Designing a minibinder against a Rap1a immunity protein

The target was a Rap1a immunity protein domain-containing protein from Massilia.

Target sequence, possibly one domain of the protein: MRGLILLGLAVAVPCFAQPAWDGPWMTGERLLKMVTFRPDVKNNFDLTPEEYLESERARAYINGVHDTTEGRGWCYSQRYHPGPEALLDDVLVGLRKLPPQQLKRNAGDLIVEIWGRKWPCADRRKQR

Starting binder: HKLSQRAQLILNFMPKFGKTAVENPEQFFEFVSVVRFRIDEENPEDAKILRQLLKEITKEVKEKIKKKKQ

Co-folded model of the target and the binder:
């Protein structure tokens, strides 16, 4: 069969190969760009409408990572948890420290690694 | 009663998106869709007010777009 049926289901080429995603939908680079503003911005009220929209989309992404990953790579662990702003600050600081090649990775994975270094699930390990 | 910074930003940007909504309706409706969930993070009384304001400006924008089509 020739190939390559074009399915109706998308499977290989031309489309068949079909739109396989070539990587994550959100990279650390894209997420960082969404919350990196012009140098002259002094506070969020000075954002353009488009900059404001991008910042809200980024925050929604980060909240989704928070809600889906706690307990699975980073943990609330003691009587004190990080608040939402501390979690956000750690993402921004952590992404800014990464070299460009690391920023091409899945942003969700990067966020979990950033939070997991500061908020590890170490209390789930046995200690004596 | 004091509004959160998030609510203050929504109120600050709402008229800015409304002002250009006839020329850029996709951007206006994207703003609406993005902030609807953020409004739910406010206390119930503030969320109710913000939802009503968002509803009113959306209605105005839709009417202006309709008039433009004539």
């Amino acid at each position: 069969m020739r190939g390559l049926i074009l399915l109706g289901l998308a499977v290989a080429v031309p489309c068949f190969a079909q739109p396989a995603w070539d990587g994550p939908w959100m990279t650390g680079e894209r997420l960082l760009k969404m919350v990196t503003f012009r140098p002259d911005v002094k506070n969020n009220f000075d954002l353009t409408p488009e900059e404001y929209l991008e910042s809200e989309r980024a925050r929604a992404y980060i909240n989704g990572v928070h809600d889906t990953t706690e307990g699975r790579g980073w943990c609330y662990s003691q009587r004190y948890h990080p608040g939402p702003e501390a979690l956000l600050d750690d993402v921004l600081v952590g992404l800014r420290k990464l070299p460009p090649q690391q920023l091409k990775r899945n942003a969700g994975d990067l966020i979990v690694e950033i939070w997991g270094r500061k908020w590890p699930c170490a209390d789930r390990r046995k200690q004596r | 009663h004091k509004l959160s910074q998030r609510a203050q930003l929504i109120l600050n940007f709402m008229p800015k998106f409304g002002k250009t909504a006839v020329e850029n309706p996709e951007q206006f409706f994207e703003f609406v869709s993005v902030v609807r969930f953020r409004i739910d993070e406010e206390n119930p009384e503030d969320a109710k007010i913000l939802r009503q304001l968002l509803k009113e400006i959306t209605k105005e924008v839709k009417e202006k777009i309709k008039k433009k089509k004539q």

Every structure and outcome here came from computational prediction, and none was measured in the lab.

The first mutant, L9M + F13M + F17R, was expected to be a much weaker binder than the starting design. It could not be placed reliably on the target. All three swaps lay in the binder's first helix, where L9 had rested on target N44 and F45, and F13 and F17 had covered target L47, P49, Y52 and L53. Trading both rings for flexible chains, one of them charged, probably suited that largely hydrophobic patch poorly.

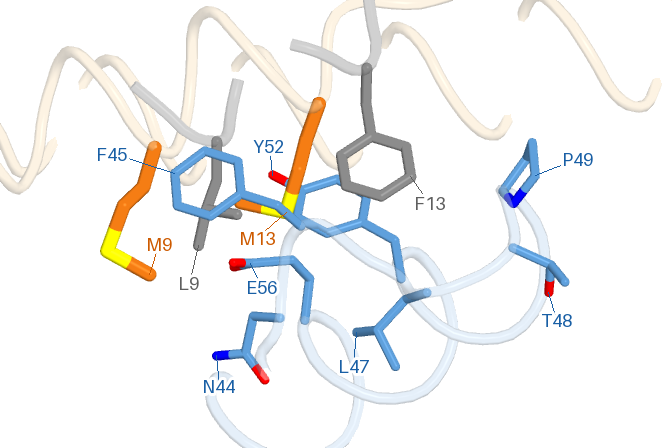
F13M and L9M laid onto the earlier pose near target F45, L47, P49 and Y52, with old side chains gray, new ones orange and target residues blue. Here and below, any dashes link polar atoms that lie close in one sampled model; some don't hold up in repeat predictions, and the text doesn't count them.

L9V + N12H + V34L was expected to bind more strongly than the starting design, and it became the current lead. In the first helix, V9 kept target N44 and F45 and added Y52, while H12 still lay against F45 and now hydrogen-bonded to its backbone. In the second helix, the longer L34 reached target R57 as well as L53 and E56. Any of these gains could have contributed.

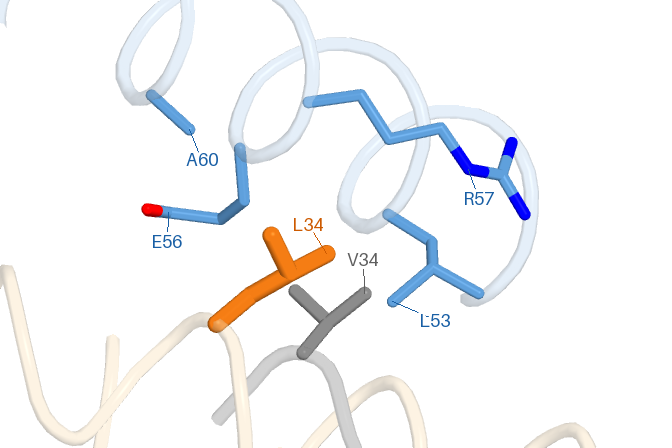
V34L beside target L53, E56, R57 and A60.

With F13Q + F17H, the expectation was a weaker binder than the current lead. Q13 and H17 hydrogen-bonded to the backbone of target L47 and P49, respectively, and binder K16 found backbone partners too. But position 13 stopped packing against L47 and P49, and position 17 let go of Y52 and L53. The new polar bonds apparently did not repay the lost hydrophobic cover.

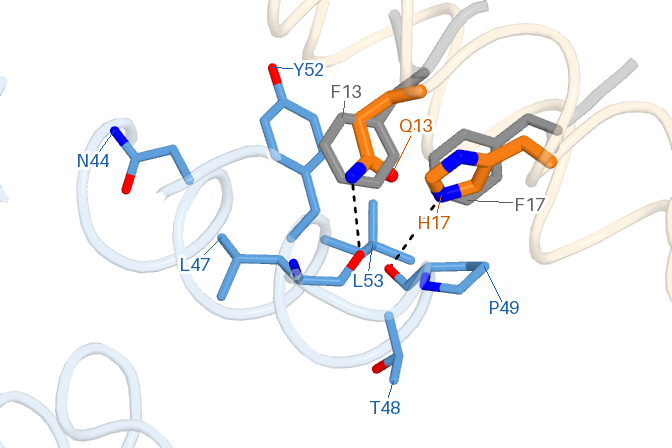
F13Q and F17H near target L47, P49, Y52 and L53.

F13V + E30W + R38W was expected to be a far weaker binder, and no dependable complex emerged. Valine shrank the side chain facing target L47, P49 and Y52. The tryptophans replaced second-helix residues that had formed salt bridges, E30 with target R57 and R38 with target E56. The damage could not be traced to one swap.

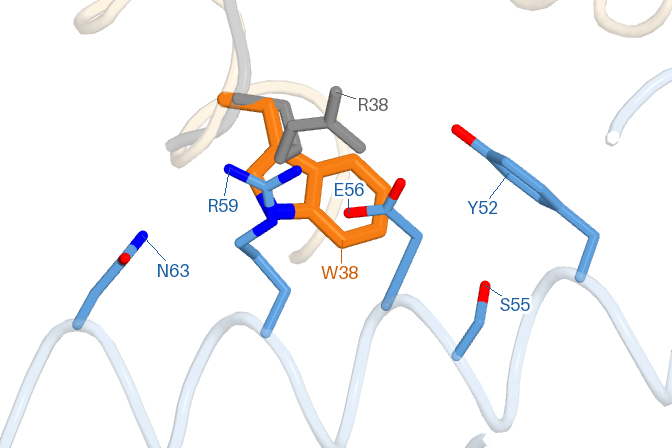
R38W laid onto the earlier pose near target E56, R59 and N63.

Weaker binding was expected of F31L + L34Y, both in the second helix. L31 kept target Y52 and added L53 and E56, while Y34 left L53 and reached A60. Around them, binder F17 and V35 lost Y52 and E30 lost L53, although Q27 picked up L53. The altered shapes may have unsettled the fit around Y52.

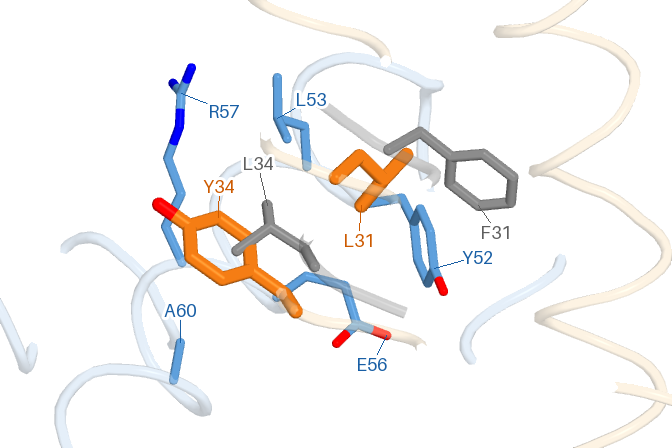
L34Y and F31L with target Y52, L53, E56, R57 and A60.

The mutant Q5Y + F31L + V35P was expected to be a much weaker binder. Its position on the target was uncertain. Binder Q5 had only grazed target F45, but F31 and V35 had both leaned on Y52. Proline lacks the backbone NH that a helix needs, so V35P was a plausible culprit, though F31L had also appeared in a weakened mutant.

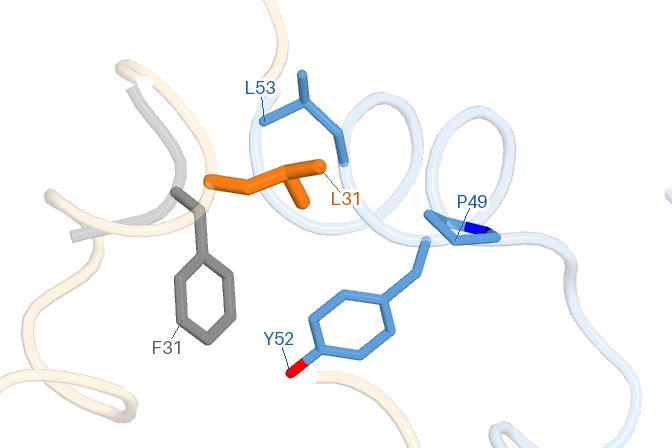
F31L near target P49, Y52 and L53.

F13Y + Q27M was expected to bind about as well as the current lead, which stayed in place. Y13 retained an aromatic ring against target L47 and Y52 and hydrogen-bonded to the backbone of N44, F45 and L47, but no longer packed against P49. M27, in the second helix, only brushed the target, as the glutamine had. Binder V9 and V35 lost Y52, so gains and losses may have cancelled.

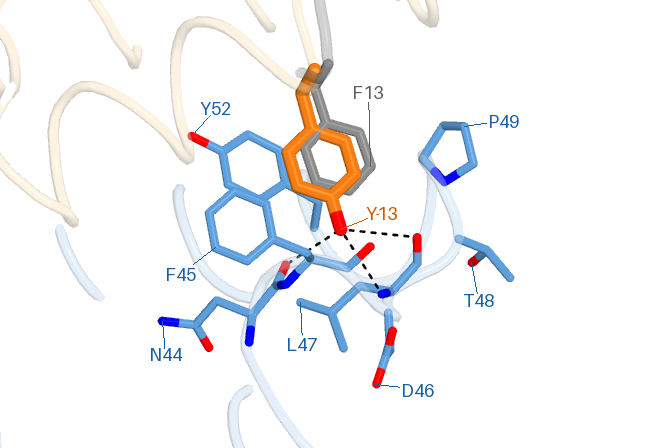
F13Y among target N44, F45, L47, P49 and Y52.

For Q5M + H12Y + R38Y, expected strength was essentially unchanged, and the swaps were not kept. M5 settled onto target F45 as binder Q8 left it, and Y12 reproduced the histidine's packing and backbone hydrogen bond there. Y38 exchanged the salt bridge to target E56 for a hydrogen bond and removed a positive charge from beside target R59. That salt bridge seemed replaceable.

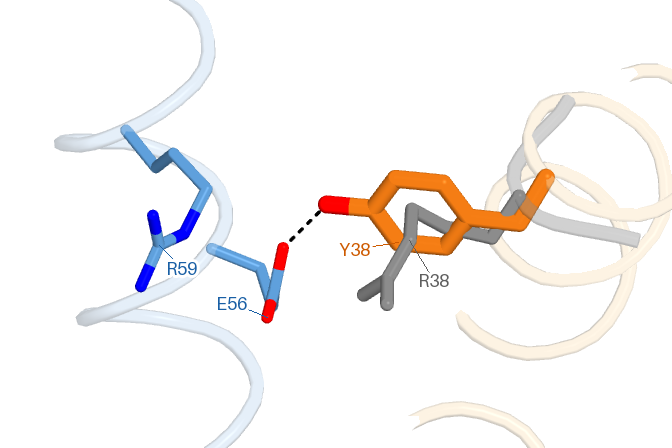
R38Y near target E56 and R59, with the old binder laid onto the new pose.

I10V + E30K was expected to be a weaker binder. Position 10, in the first helix, barely reached target Y52 with either residue. K30 still lay against target L53, but it put a positive charge next to R57, where the glutamate had made a salt bridge. Turning attraction into repulsion was the likelier cause.

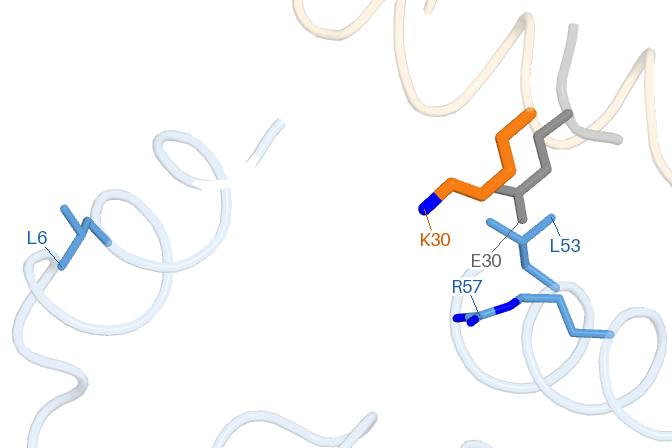
E30K beside target L53 and R57.

A far weaker binder was expected from F13Q + F17N + L34Y, which had no trustworthy pose. Polar amides replaced both rings over target P49 and Y52, and a bulkier residue replaced the leucine on target L53, E56 and R57. The result agreed with the earlier losses involving these positions without separating their effects.

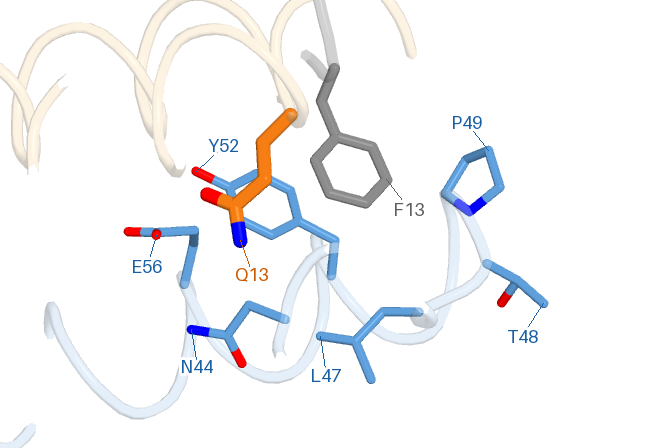
F13Q laid onto the earlier pose near target L47, P49 and Y52.

Q8A + L34I + R38A was expected to be neither stronger nor weaker, and the current lead was retained. A8 still touched target F45, and I34 kept the leucine's partners. A38 gave up the salt bridge and hardly reached target E56, but binder R6, from the first helix, now paired with E56 and lay along target R59. That substitute may have covered the loss.

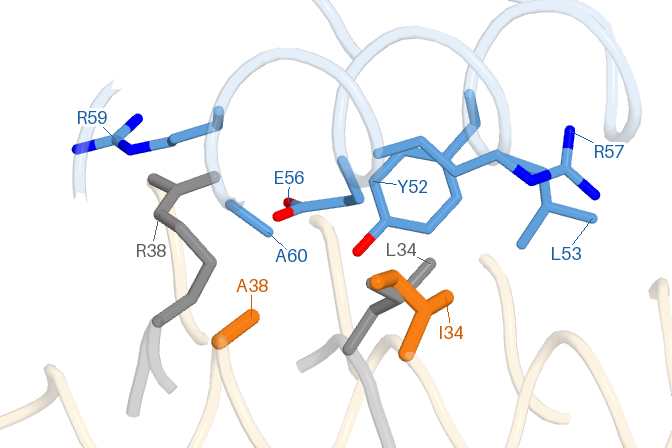
L34I and R38A near target L53, E56, R57, R59 and A60.

Q27M + R38Q was expected to be a stronger binder and took over as the current lead. M27 now packed against target P49 and E50. Q38 hydrogen-bonded to the side chains of target E56 and N63 and the backbone of E56 and A60, while resting on R59 and A60. Binder R6 again paired with E56, whereas V35 lost target Y52 and E41 lost its bond to target N63.

A neutral amide can both donate and accept hydrogen bonds, which plausibly suited a site with opposite charges close together. Neither swap was tested alone, however, and Q27M had sat differently alongside F13Y, so the credit could not be divided.

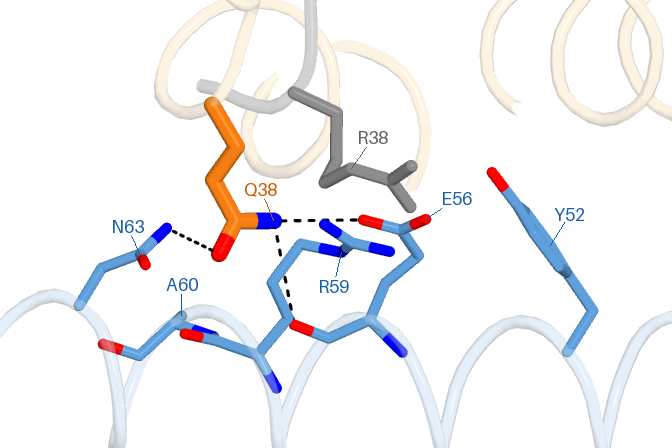
R38Q among target E56, R59, A60 and N63.

Against this new lead, Q8E + E30Q + L34R was expected to bind much more weakly. E8 stayed on target F45, and Q30 reduced the salt bridge with target R57 to a hydrogen bond. R34 lay against L53 and R57 but left E56, and binder Q38 lost its hold on target R59 and A60. Removing a negative charge and adding a positive one near R57 probably hurt.

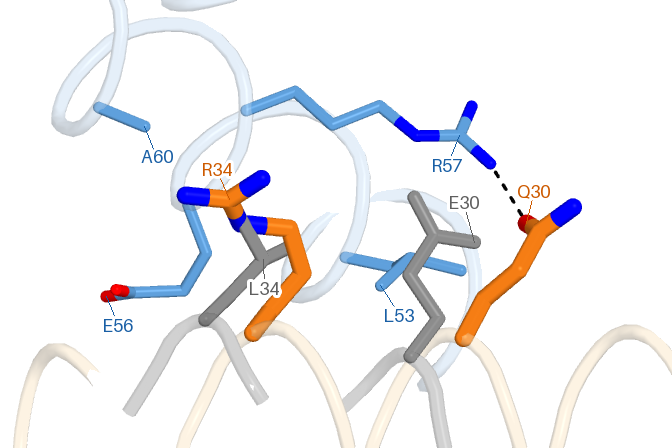
L34R and E30Q near target L53, E56, R57 and A60.

Q8P + I10L was also expected to be a much weaker binder. Direct contacts hardly changed, with P8 on target F45 and L10 just grazing Y52. Elsewhere, binder H12 lost its hydrogen bond to F45, and M27 came off target P49 and E50. Proline may have distorted the first helix, with effects well beyond its own position.

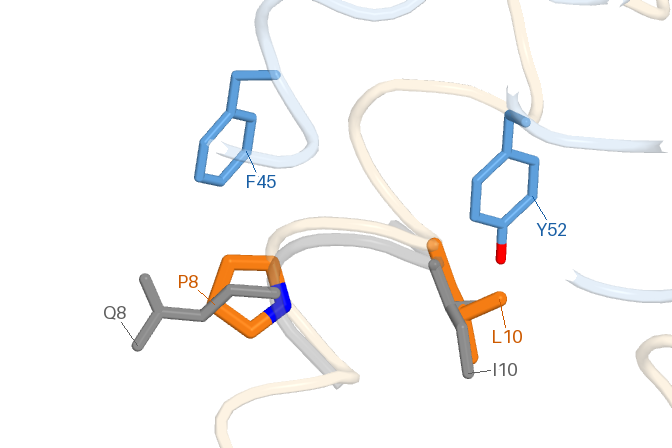
Q8P and I10L with target F45 and Y52.

Expected binding was far weaker for F13G + F17V. G13 scarcely touched target Y52, and V17 held only P49. Binder K16 shifted to the backbone of target F45 and L47 and T20 met P49, but H12 lost its hydrogen bond and M27 left P49. Small residues apparently could not fill the space the rings had occupied, and glycine also tends to destabilize helices.

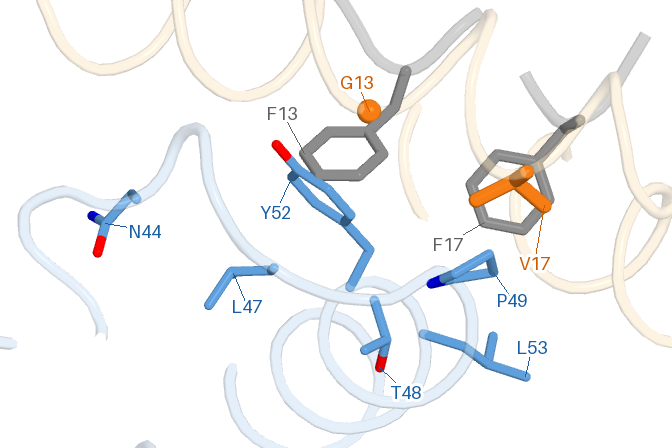
F13G and F17V near target L47, P49, Y52 and L53.

H12Y + K16F + L34R was expected to be a much weaker binder, with no convincing placement on the target. Y12 had been tolerated at target F45 in an earlier combination. Suspicion therefore fell more on F16, replacing a first-helix lysine that lay against target P49, and on R34, again introducing positive charge near target R57.

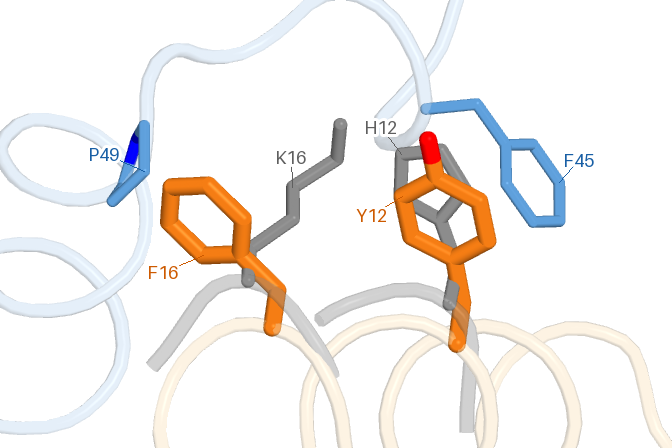
H12Y and K16F laid onto the earlier pose near target F45 and P49.

The swaps Q8L + V9M + E30T gave a mutant expected to bind far more weakly. L8 and M9 kept their predecessors' partners around target F45, so their contacts explained little. T30 held target L53 but lost the salt bridge to R57, and binder R6 disengaged from target E56 and R59. Losing both charge pairs may have accounted for the drop.

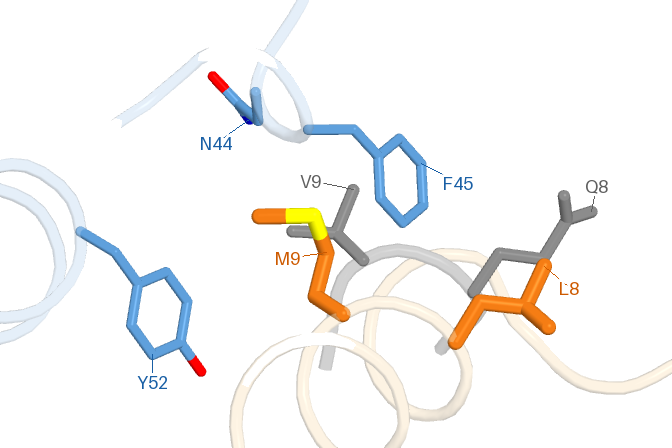
V9M and Q8L beside target N44, F45 and Y52.

R6F + E42D was expected to be a weaker binder. F6 made no lasting contact where the arginine had paired with target E56. D42, in a binder loop, lost the glutamate's marginal touch on target G83 and P84. Binder M27, L34 and Q38 each shed some packing too. The missing salt bridge was the more obvious explanation.

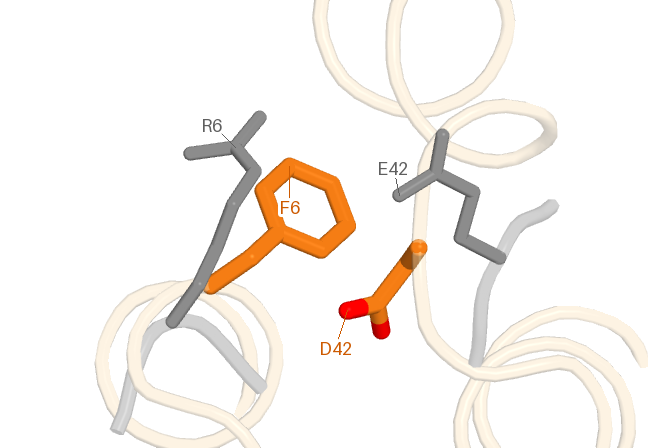
R6F and E42D, with the old binder laid onto the new pose and no target residue near enough to draw.

From Q8M + F31L + L34M, much weaker binding was expected, and the complex could not be modelled with confidence. The original residues had rested on target F45, on Y52, and on E56 and R57, respectively. Although the swaps looked mild, every mutant containing F31L had fared worse, hinting that the ring mattered either against Y52 or in holding the binder's helices together.

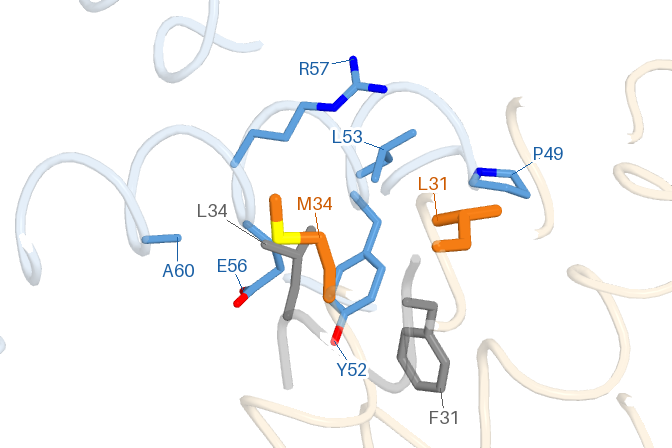
L34M and F31L laid onto the earlier pose near target Y52, L53, E56 and R57.

The best design overall carried L9V + N12H + Q27M + V34L + R38Q. It had a confidently modelled interface and was expected to be a much stronger binder than the starting design.

Final binder: HKLSQRAQVILHFMPKFGKTAVENPEMFFEFVSLVRFQIDEENPEDAKILRQLLKEITKEVKEKIKKKKQ

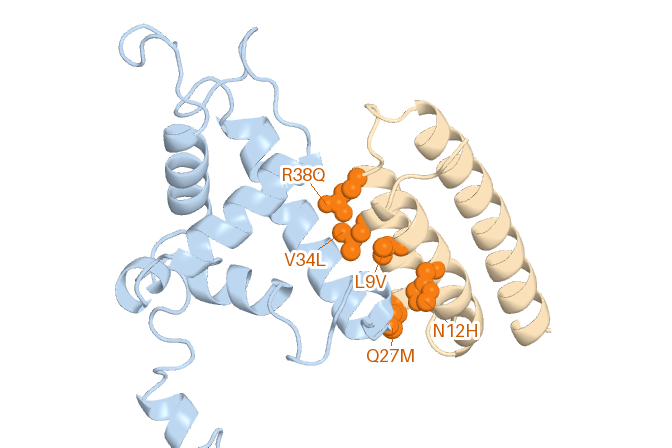
The whole final complex, with the target pale blue, the binder pale orange and the side chains that differ from the start as orange spheres.

The predictions favored aromatic cover over target L47, P49, Y52 and L53, supplied by binder F13, F17 and F31, with tyrosine tolerated at 13. Around target F45, they favored a compact valine at 9 and a ring at 12 able to hydrogen-bond to the backbone. Methionine at 27 lay against target P49 and E50, and leucine or isoleucine at 34 fitted along E56 and R57. On the charged part of the target, the preferred arrangement was glutamate at 30 opposite R57, arginine at 6 opposite E56, and glutamine at 38 linking E56, A60 and N63.

Because swaps always came in groups, these preferences remained inferences. The predictions argued against small or polar replacements for the rings at 13 and 17, leucine at 31, positive charge at 30 or 34, and proline within either helix.